# Fitting a nanobody to a BACON domain-containing protein

A glutamate on a strand sits in the midst of this site, with tyrosines, a histidine and a methionine nearby. The target is a BACON domain-containing protein from Bacteroidota, and the binder is a nanobody. All structures and binding effects here are computed, and none has been measured.

Target sequence: MIKRIKKNKLNMTVFLFILSLFASCGPSDNFGYPSKIVFGREGGTRICSGTSSCYVVEITNYNGDGKTSQALTLDSLEVTYDWLTIKSKRPNRMQLEMTAAPNHTGKRRTLYVHGMVNNDAAEIKVVQY

Starting nanobody: QVQLQESGGGLVQAGGSLRLSCAASGSISSIGIMTWYRQAPGKQREWVATMTSLGVTYYASSVEGRFTLSRDNAKNTVYLQMNSLKPEDTAVYYCNLFRGGTNYWGQGTQVTVSS

The predicted pose of the binder on its target:
Amino acid sequence: MIKRIKKNKLNMTVFLFILSLFASCGPSDNFGYPSKIVFGREGGTRICSGTSSCYVVEITNYNGDGKTSQALTLDSLEVTYDWLTIKSKRPNRMQLEMTAAPNHTGKRRTLYVHGMVNNDAAEIKVVQY
Amino acid sequence: QVQLQESGGGLVQAGGSLRLSCAASGSISSIGIMTWYRQAPGKQREWVATMTSLGVTYYASSVEGRFTLSRDNAKNTVYLQMNSLKPEDTAVYYCNLFRGGTNYWGQGTQVTVSS
């Protein structure tokens, strides 16, 4: 009777009682990752930190095109799609190193990052001016 | 708004097969993660399998090798092919779509495996 309790109806003060009230797997804290990261026109590298390790990372655009990081057996994660590169290495797999290329398009652009954690995912919207 | 509808459940003998469908309707994009869960009476909901937005699949150890996910993008439908079914697989099966920070749930479909 895991987590899927709608937040509006939730009495969340007791763990055992809350377990019976949660609809399973609400993204209550996005596994500690921010829901949005912003880069300026020049791009650059930023560290995005959560509280759980991602074992696979995907980058997609709004249309669902994109790229997935390498297979489950890697000591490190790396994926590049379009203007965004993401790396994560042992021993701190809770950090995603995000690098955005400079934006020469003259338009704001967006990519979506999903970091797989156990049975779920963190979702991070990455926006660049 | 996204609506999910599961189908394909039923009664089957142990060792048999079923294919579940999760069809999504409404305004959807291909950005999202589709997950199957199951819940037997008196038990906590259990993760079964996940397909990422790019089609990569992951399975619980209890079903790996017996269950297979697939997708028909033209129909906005994800399938769970369940082979070599066991009485322990008896449960209500739910699909979930995680997209835009929101989880969408279907109503569930019953699977009953008799010995």

Numbering is sequential along each chain and follows no antibody scheme. At the outset, the nanobody's CDR2 meets that glutamate, the target's E58. CDR1 lies against the target's Y62, Y112 and H114, and CDR3 reaches its A121 and E123. Each candidate mutates the current lead, initially this starting nanobody.

## 1. G100->L

Should the binder carry G100->L, its predicted affinity rises. This CDR3 glycine offers only a backbone hydrogen bond to the target's E123. Leucine keeps it and packs against the target's Y62 and Y112, plausibly burying exposed aromatic surface. Elsewhere, the binder's S29 gains packing and a hydrogen bond with Y62, while its S53 loses a bond to E58. This becomes the current lead.

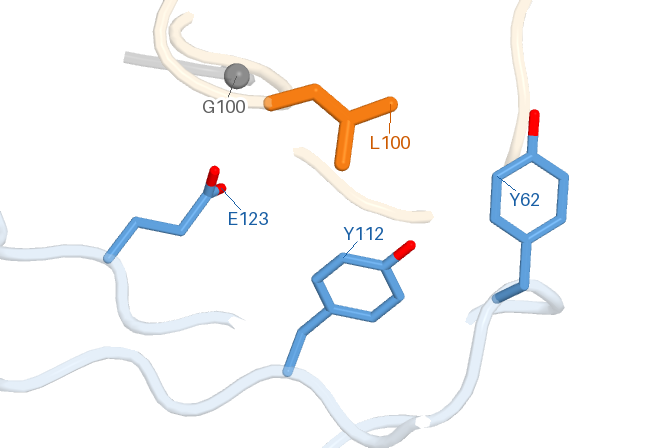
G100->L beside the target's Y62, Y112 and E123, with the old side chain gray, the new one orange and target residues blue. Here and below, any dashes link polar atoms that lie close in one sampled model; the discussion ignores those that don't recur across predictions.

## 2. I33->R + G101->Y

Here I33->R + G101->Y sharply lowers predicted binding, and is dropped. In the current lead, I33 of CDR1 rests on the target's H114, and G101 of CDR3 bonds to its E123 through the backbone. The mutant finds no reliable pose, so crowding by either larger side chain is only a guess.

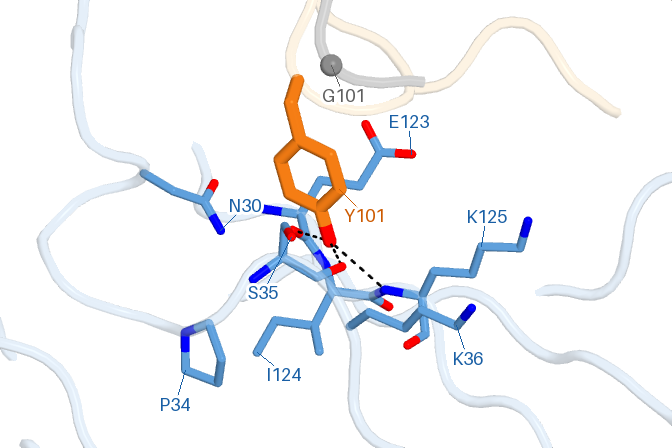
G101->Y with target residues including P34, S35, E123 and K125.

## 3. I31->F + L100->Q

Swapped into the current lead, I31->F + L100->Q impairs modelled binding, so the pair is discarded. Position 31 in CDR1 now has no consistent target contact with either side chain. Glutamine keeps leucine's contacts with the target's Y62, Y112 and E123. A polar amide may suit those rings less well, but neither mutation is isolated.

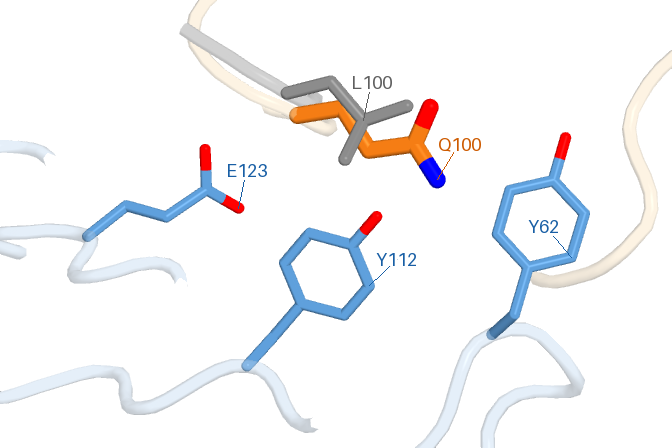
L100->Q beside the target's Y62, Y112 and E123.

## 4. T52->Q

With T52->Q, expected affinity falls steeply, and threonine stays. In CDR2, T52 hydrogen-bonds to the target's E58 and packs against both E58 and M116. Glutamine retains only M116, and the pose moves, with the binder's S53 now bonding to E58. The longer side chain probably cannot fit where threonine does.

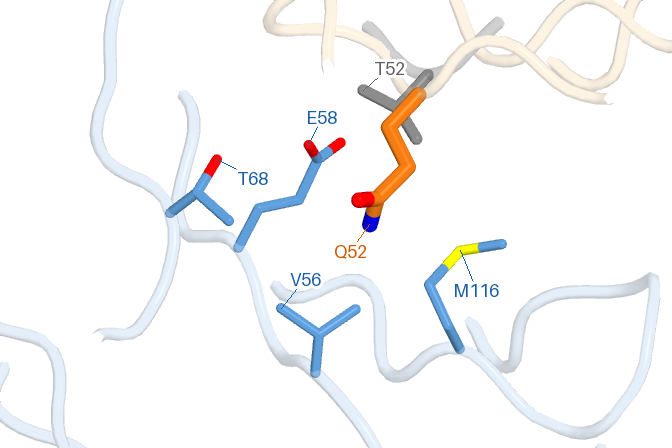
T52->Q among the target's V56, E58, T68 and M116.

## 5. Y58->F

Y58->F raises predicted binding and joins the current lead. This CDR2 tyrosine lies against the target's Y55, whereas phenylalanine, in an adjusted pose, packs on the target's V56. The hydroxyl has no evident bonding partner across the interface, so removing it may let the ring settle onto nonpolar surface more cheaply.

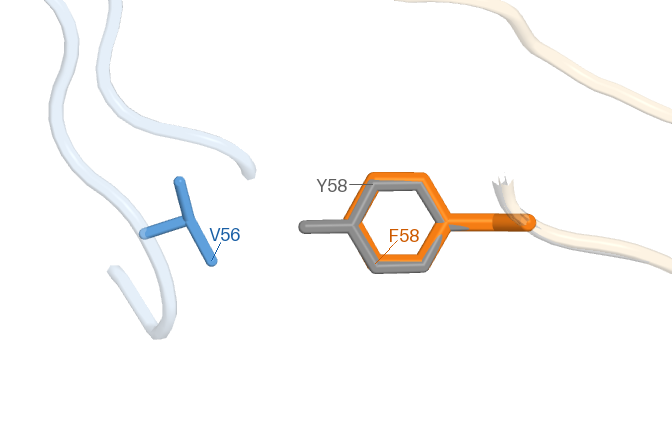
Y58->F near the target's V56, with the old binder laid onto the new pose.

## 6. T52->N

Placed in the current lead, T52->N badly impairs modelled binding and is not kept. Asparagine preserves the hydrogen bond to the target's E58 and adds one to its T68, but gives up M116. The pose shifts, and the binder's L54 stops packing on E58, although its S53 gains a bond there. Extra hydrogen bonds apparently cannot replace threonine's fit.

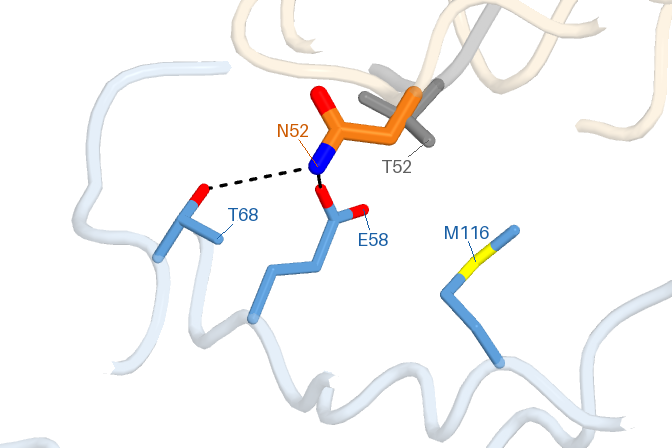
T52->N with the target's E58, T68 and M116.

## 7. N103->H

Should the binder carry N103->H, its predicted affinity holds about steady. Neither side chain at this CDR3 position engages the target consistently, which probably explains the indifference despite a change in pose. The current lead stands.

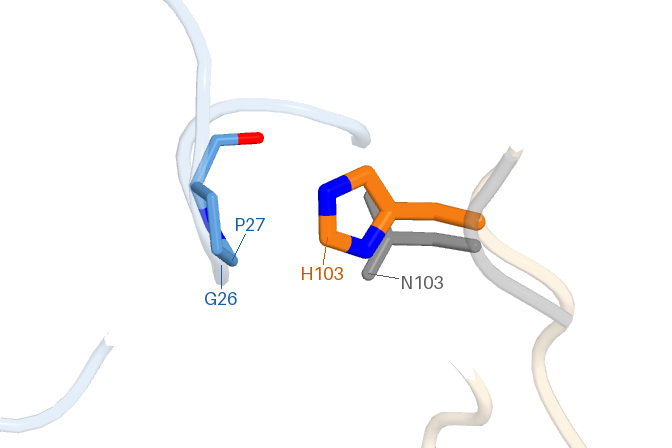
N103->H near the target's G26 and P27.

## 8. S29->Y

Here S29->Y keeps computed binding roughly level, and is left behind. The CDR1 serine packs on the target's Y62 and bonds to its backbone, while tyrosine only grazes the target's N63 and G64. As the pose moves, the binder's F98 gains packing on A121. Either that compensates, or the serine's contacts matter little.

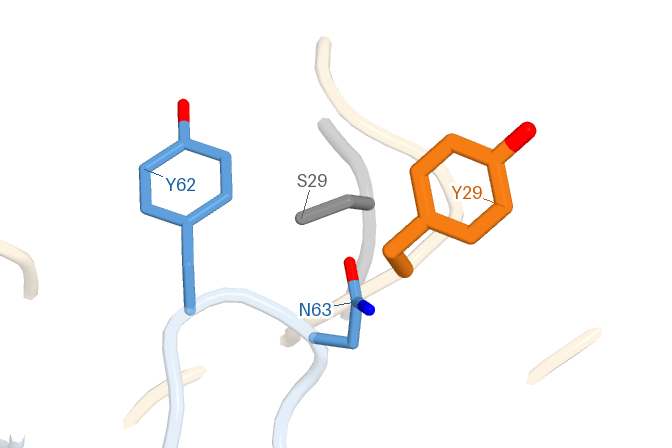
S29->Y beside the target's Y62 and N63.

## 9. S30->V + R99->K

Introduced together, S30->V + R99->K weakens predicted binding, leaving the current lead in place. S30 in CDR1 brushes the target's Y62, N63 and G64, and valine loses that touch. R99 in CDR3 skims the target's Y62 and E123, lysine only E123. The pose shifts and the binder's S29 loses its bond to Y62, but these small changes single out neither mutation.

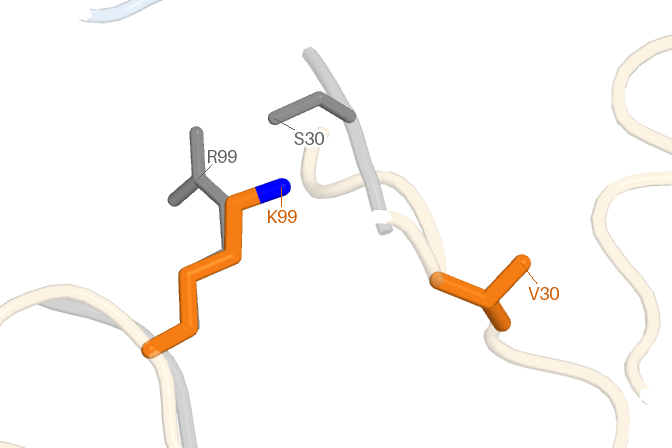
S30->V + R99->K, with the old binder laid onto the new pose and no target residue close enough to draw.

## 10. L54->P

With L54->P, expected affinity drops heavily, so leucine remains. This CDR2 residue spreads across the target's E58, T60, G66, K67 and T68, and proline keeps all but T68. In the altered pose, the binder's S29 loses its bond to Y62 while its S30 gains one to the N63 backbone. So large a penalty suggests that proline also distorts the loop.

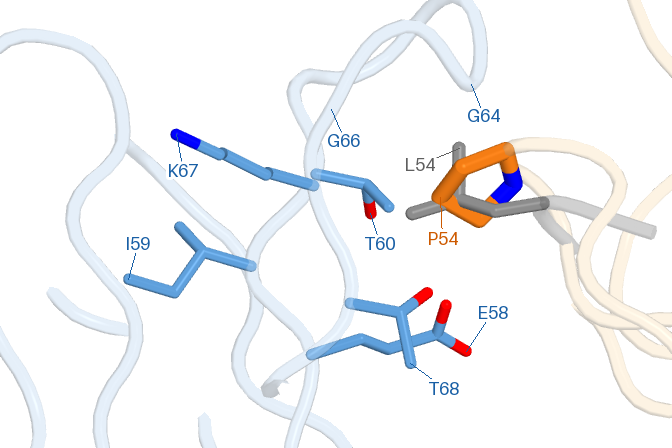
L54->P with target residues including E58, T60, G66, K67 and T68.

## 11. I33->V + G101->N

I33->V + G101->N leaves predicted binding about the same and is not adopted. Valine still rests on the target's H114, and asparagine preserves the backbone bond to its E123. The pose adjusts: the binder's L100 leaves Y62, while its I31, Y37 and F98 pick up Y112, D120 and A121 respectively. These exchanges may simply balance.

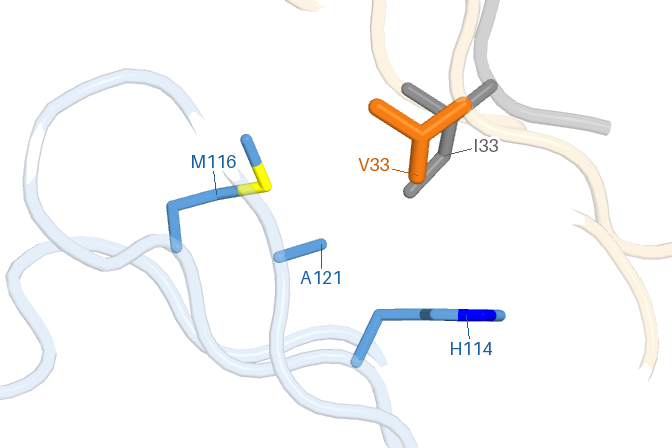
I33->V beside the target's H114, M116 and A121.

## 12. I31->R + S53->I

Swapped into the current lead, I31->R + S53->I boosts modelled binding, and both carry forward. Where I31 has no steady partner, arginine lies along the target's N63 and hydrogen-bonds to its backbone. Where S53 in CDR2 merely grazes the target's E58 and T60, isoleucine packs on T60 and G64. The pose shifts, costing the binder's S29 its bond to Y62. A long hydrogen-bond donor and a branched hydrocarbon both plausibly suit this edge, but their contributions cannot be separated.

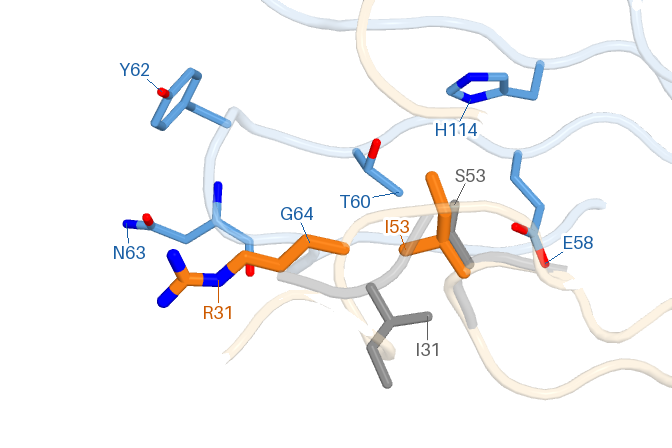
I31->R + S53->I with target residues including T60, Y62, N63 and G64.

## 13. I33->L + G101->P

Should the binder carry I33->L + G101->P, its predicted affinity falls a long way, and the pair is set aside. Position 33 moves from the target's H114 to its A121, and proline loses the backbone bond to E123. The interface rearranges, and despite some new packing, the binder's R31 and L54 lose their bonds to N63 and E58. Either mutation could be responsible.

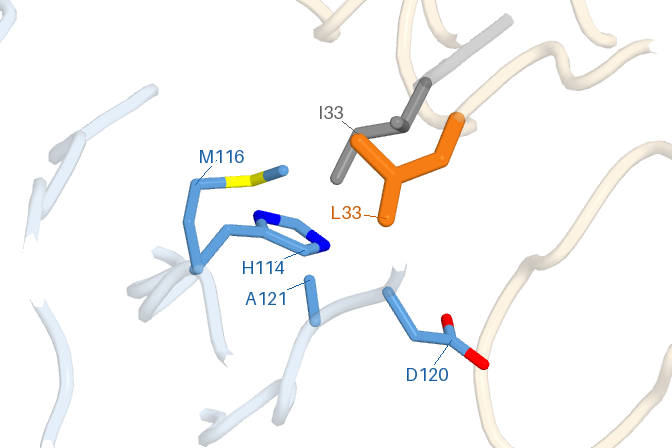
I33->L among the target's H114, M116, D120 and A121.

## 14. F98->W

Here F98->W lowers computed binding, so phenylalanine stays. The CDR3 ring packs against the target's E123. Tryptophan does too and also reaches the target's P27, but the binder's F58 loses its contact with the target's V56. The larger ring may gain locally at the expense of fit elsewhere.

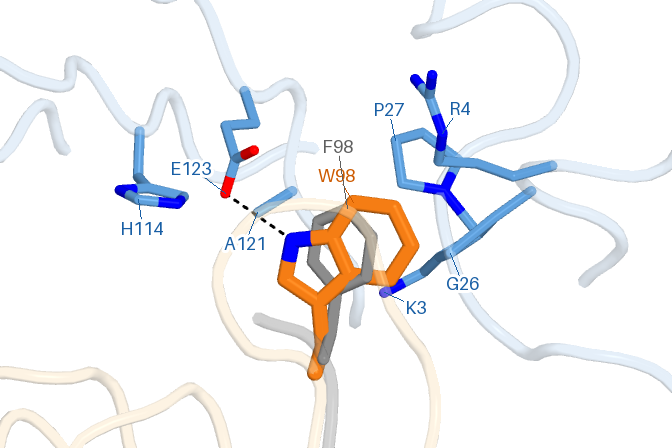
F98->W with target residues including P27, H114, A121 and E123.

## 15. T52->G

Put into the current lead, T52->G impairs predicted binding and is not retained. Glycine loses the hydrogen bond and hardly reaches the target's E58 or M116, though the binder's I33 meets M116 in the shifted pose. The penalty is milder than with glutamine or asparagine in earlier leads, suggesting that a gap here costs less than an ill-fitting side chain.

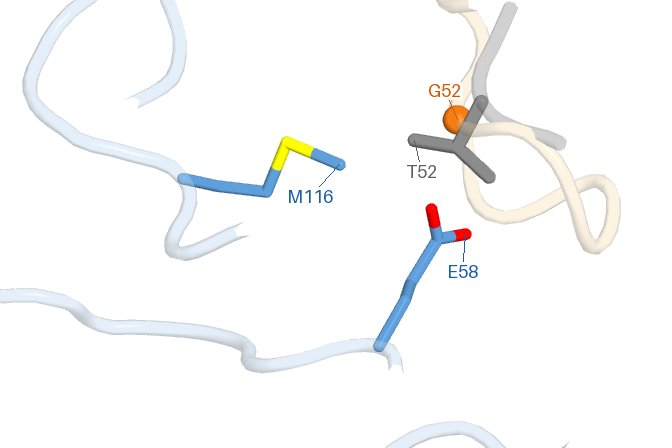
T52->G beside the target's E58 and M116.

## 16. G101->P

With G101->P alone, expected affinity falls sharply, and glycine stays. Proline, with its constrained backbone and no amide hydrogen, loses the bond to the target's E123 and only brushes its P27. As the pose moves, the binder's R31, I53 and R99 lose contacts with N63, G64 and Y62 respectively. Proline could therefore account for the loss in candidate 13, leaving the effect of I33->L unresolved.

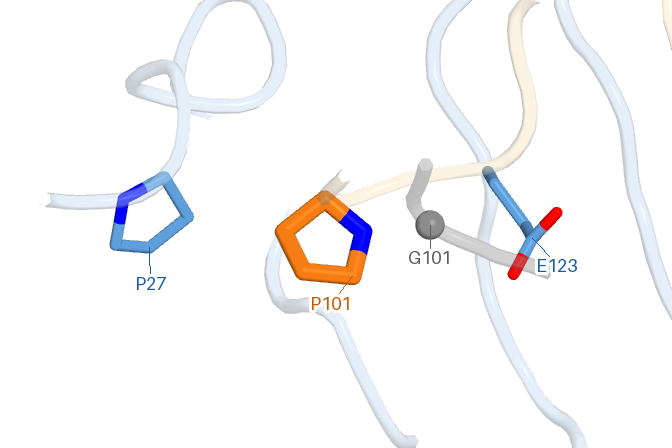
G101->P near the target's P27 and E123.

## What this target wants

The best design is candidate 12, carrying I31->R + S53->I + Y58->F + G100->L. Its modelled interface is confident, and it is predicted to bind far better than the starting nanobody.

Final nanobody: QVQLQESGGGLVQAGGSLRLSCAASGSISSRGIMTWYRQAPGKQREWVATMTILGVTFYASSVEGRFTLSRDNAKNTVYLQMNSLKPEDTAVYYCNLFRLGTNYWGQGTQVTVSS

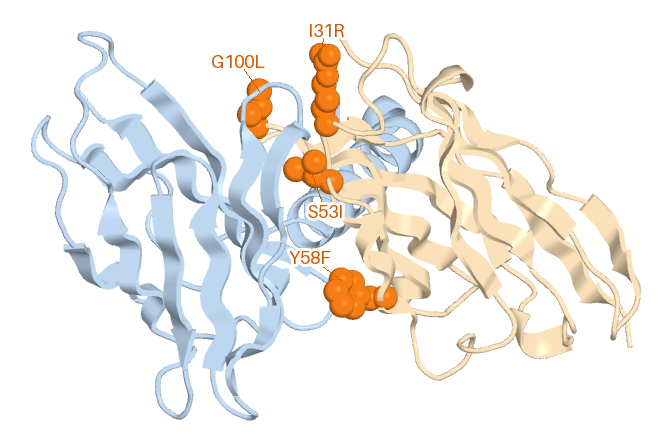
The final complex, with the target pale blue, the binder pale orange and side chains that differ from the start as orange spheres.

In the binder's CDR2, the predictions favor threonine at 52, compact enough to bond to the target's E58 while packing on M116. They favor leucine at 54 across the surface from E58 to T68, and phenylalanine at 58, which in the final model touches the target's Y55, V56 and M116. Arginine at 31 and isoleucine at 53 are favored as a pair, engaging the target's T60, N63 and G64.

In CDR3, they favor phenylalanine at 98, leucine at 100 against the target's Y62 and Y112, and a backbone at 100 and 101 able to bond to E123. A branched aliphatic residue at 33 suits the target's H114, while 29 and 103 tolerate the substitutions tried.

The predictions argue against proline at 54 or 101, an amide or glycine at 52, tryptophan at 98, and arginine at 33 combined with tyrosine at 101. Added contacts appear to help only when the rest of the interface stays well seated.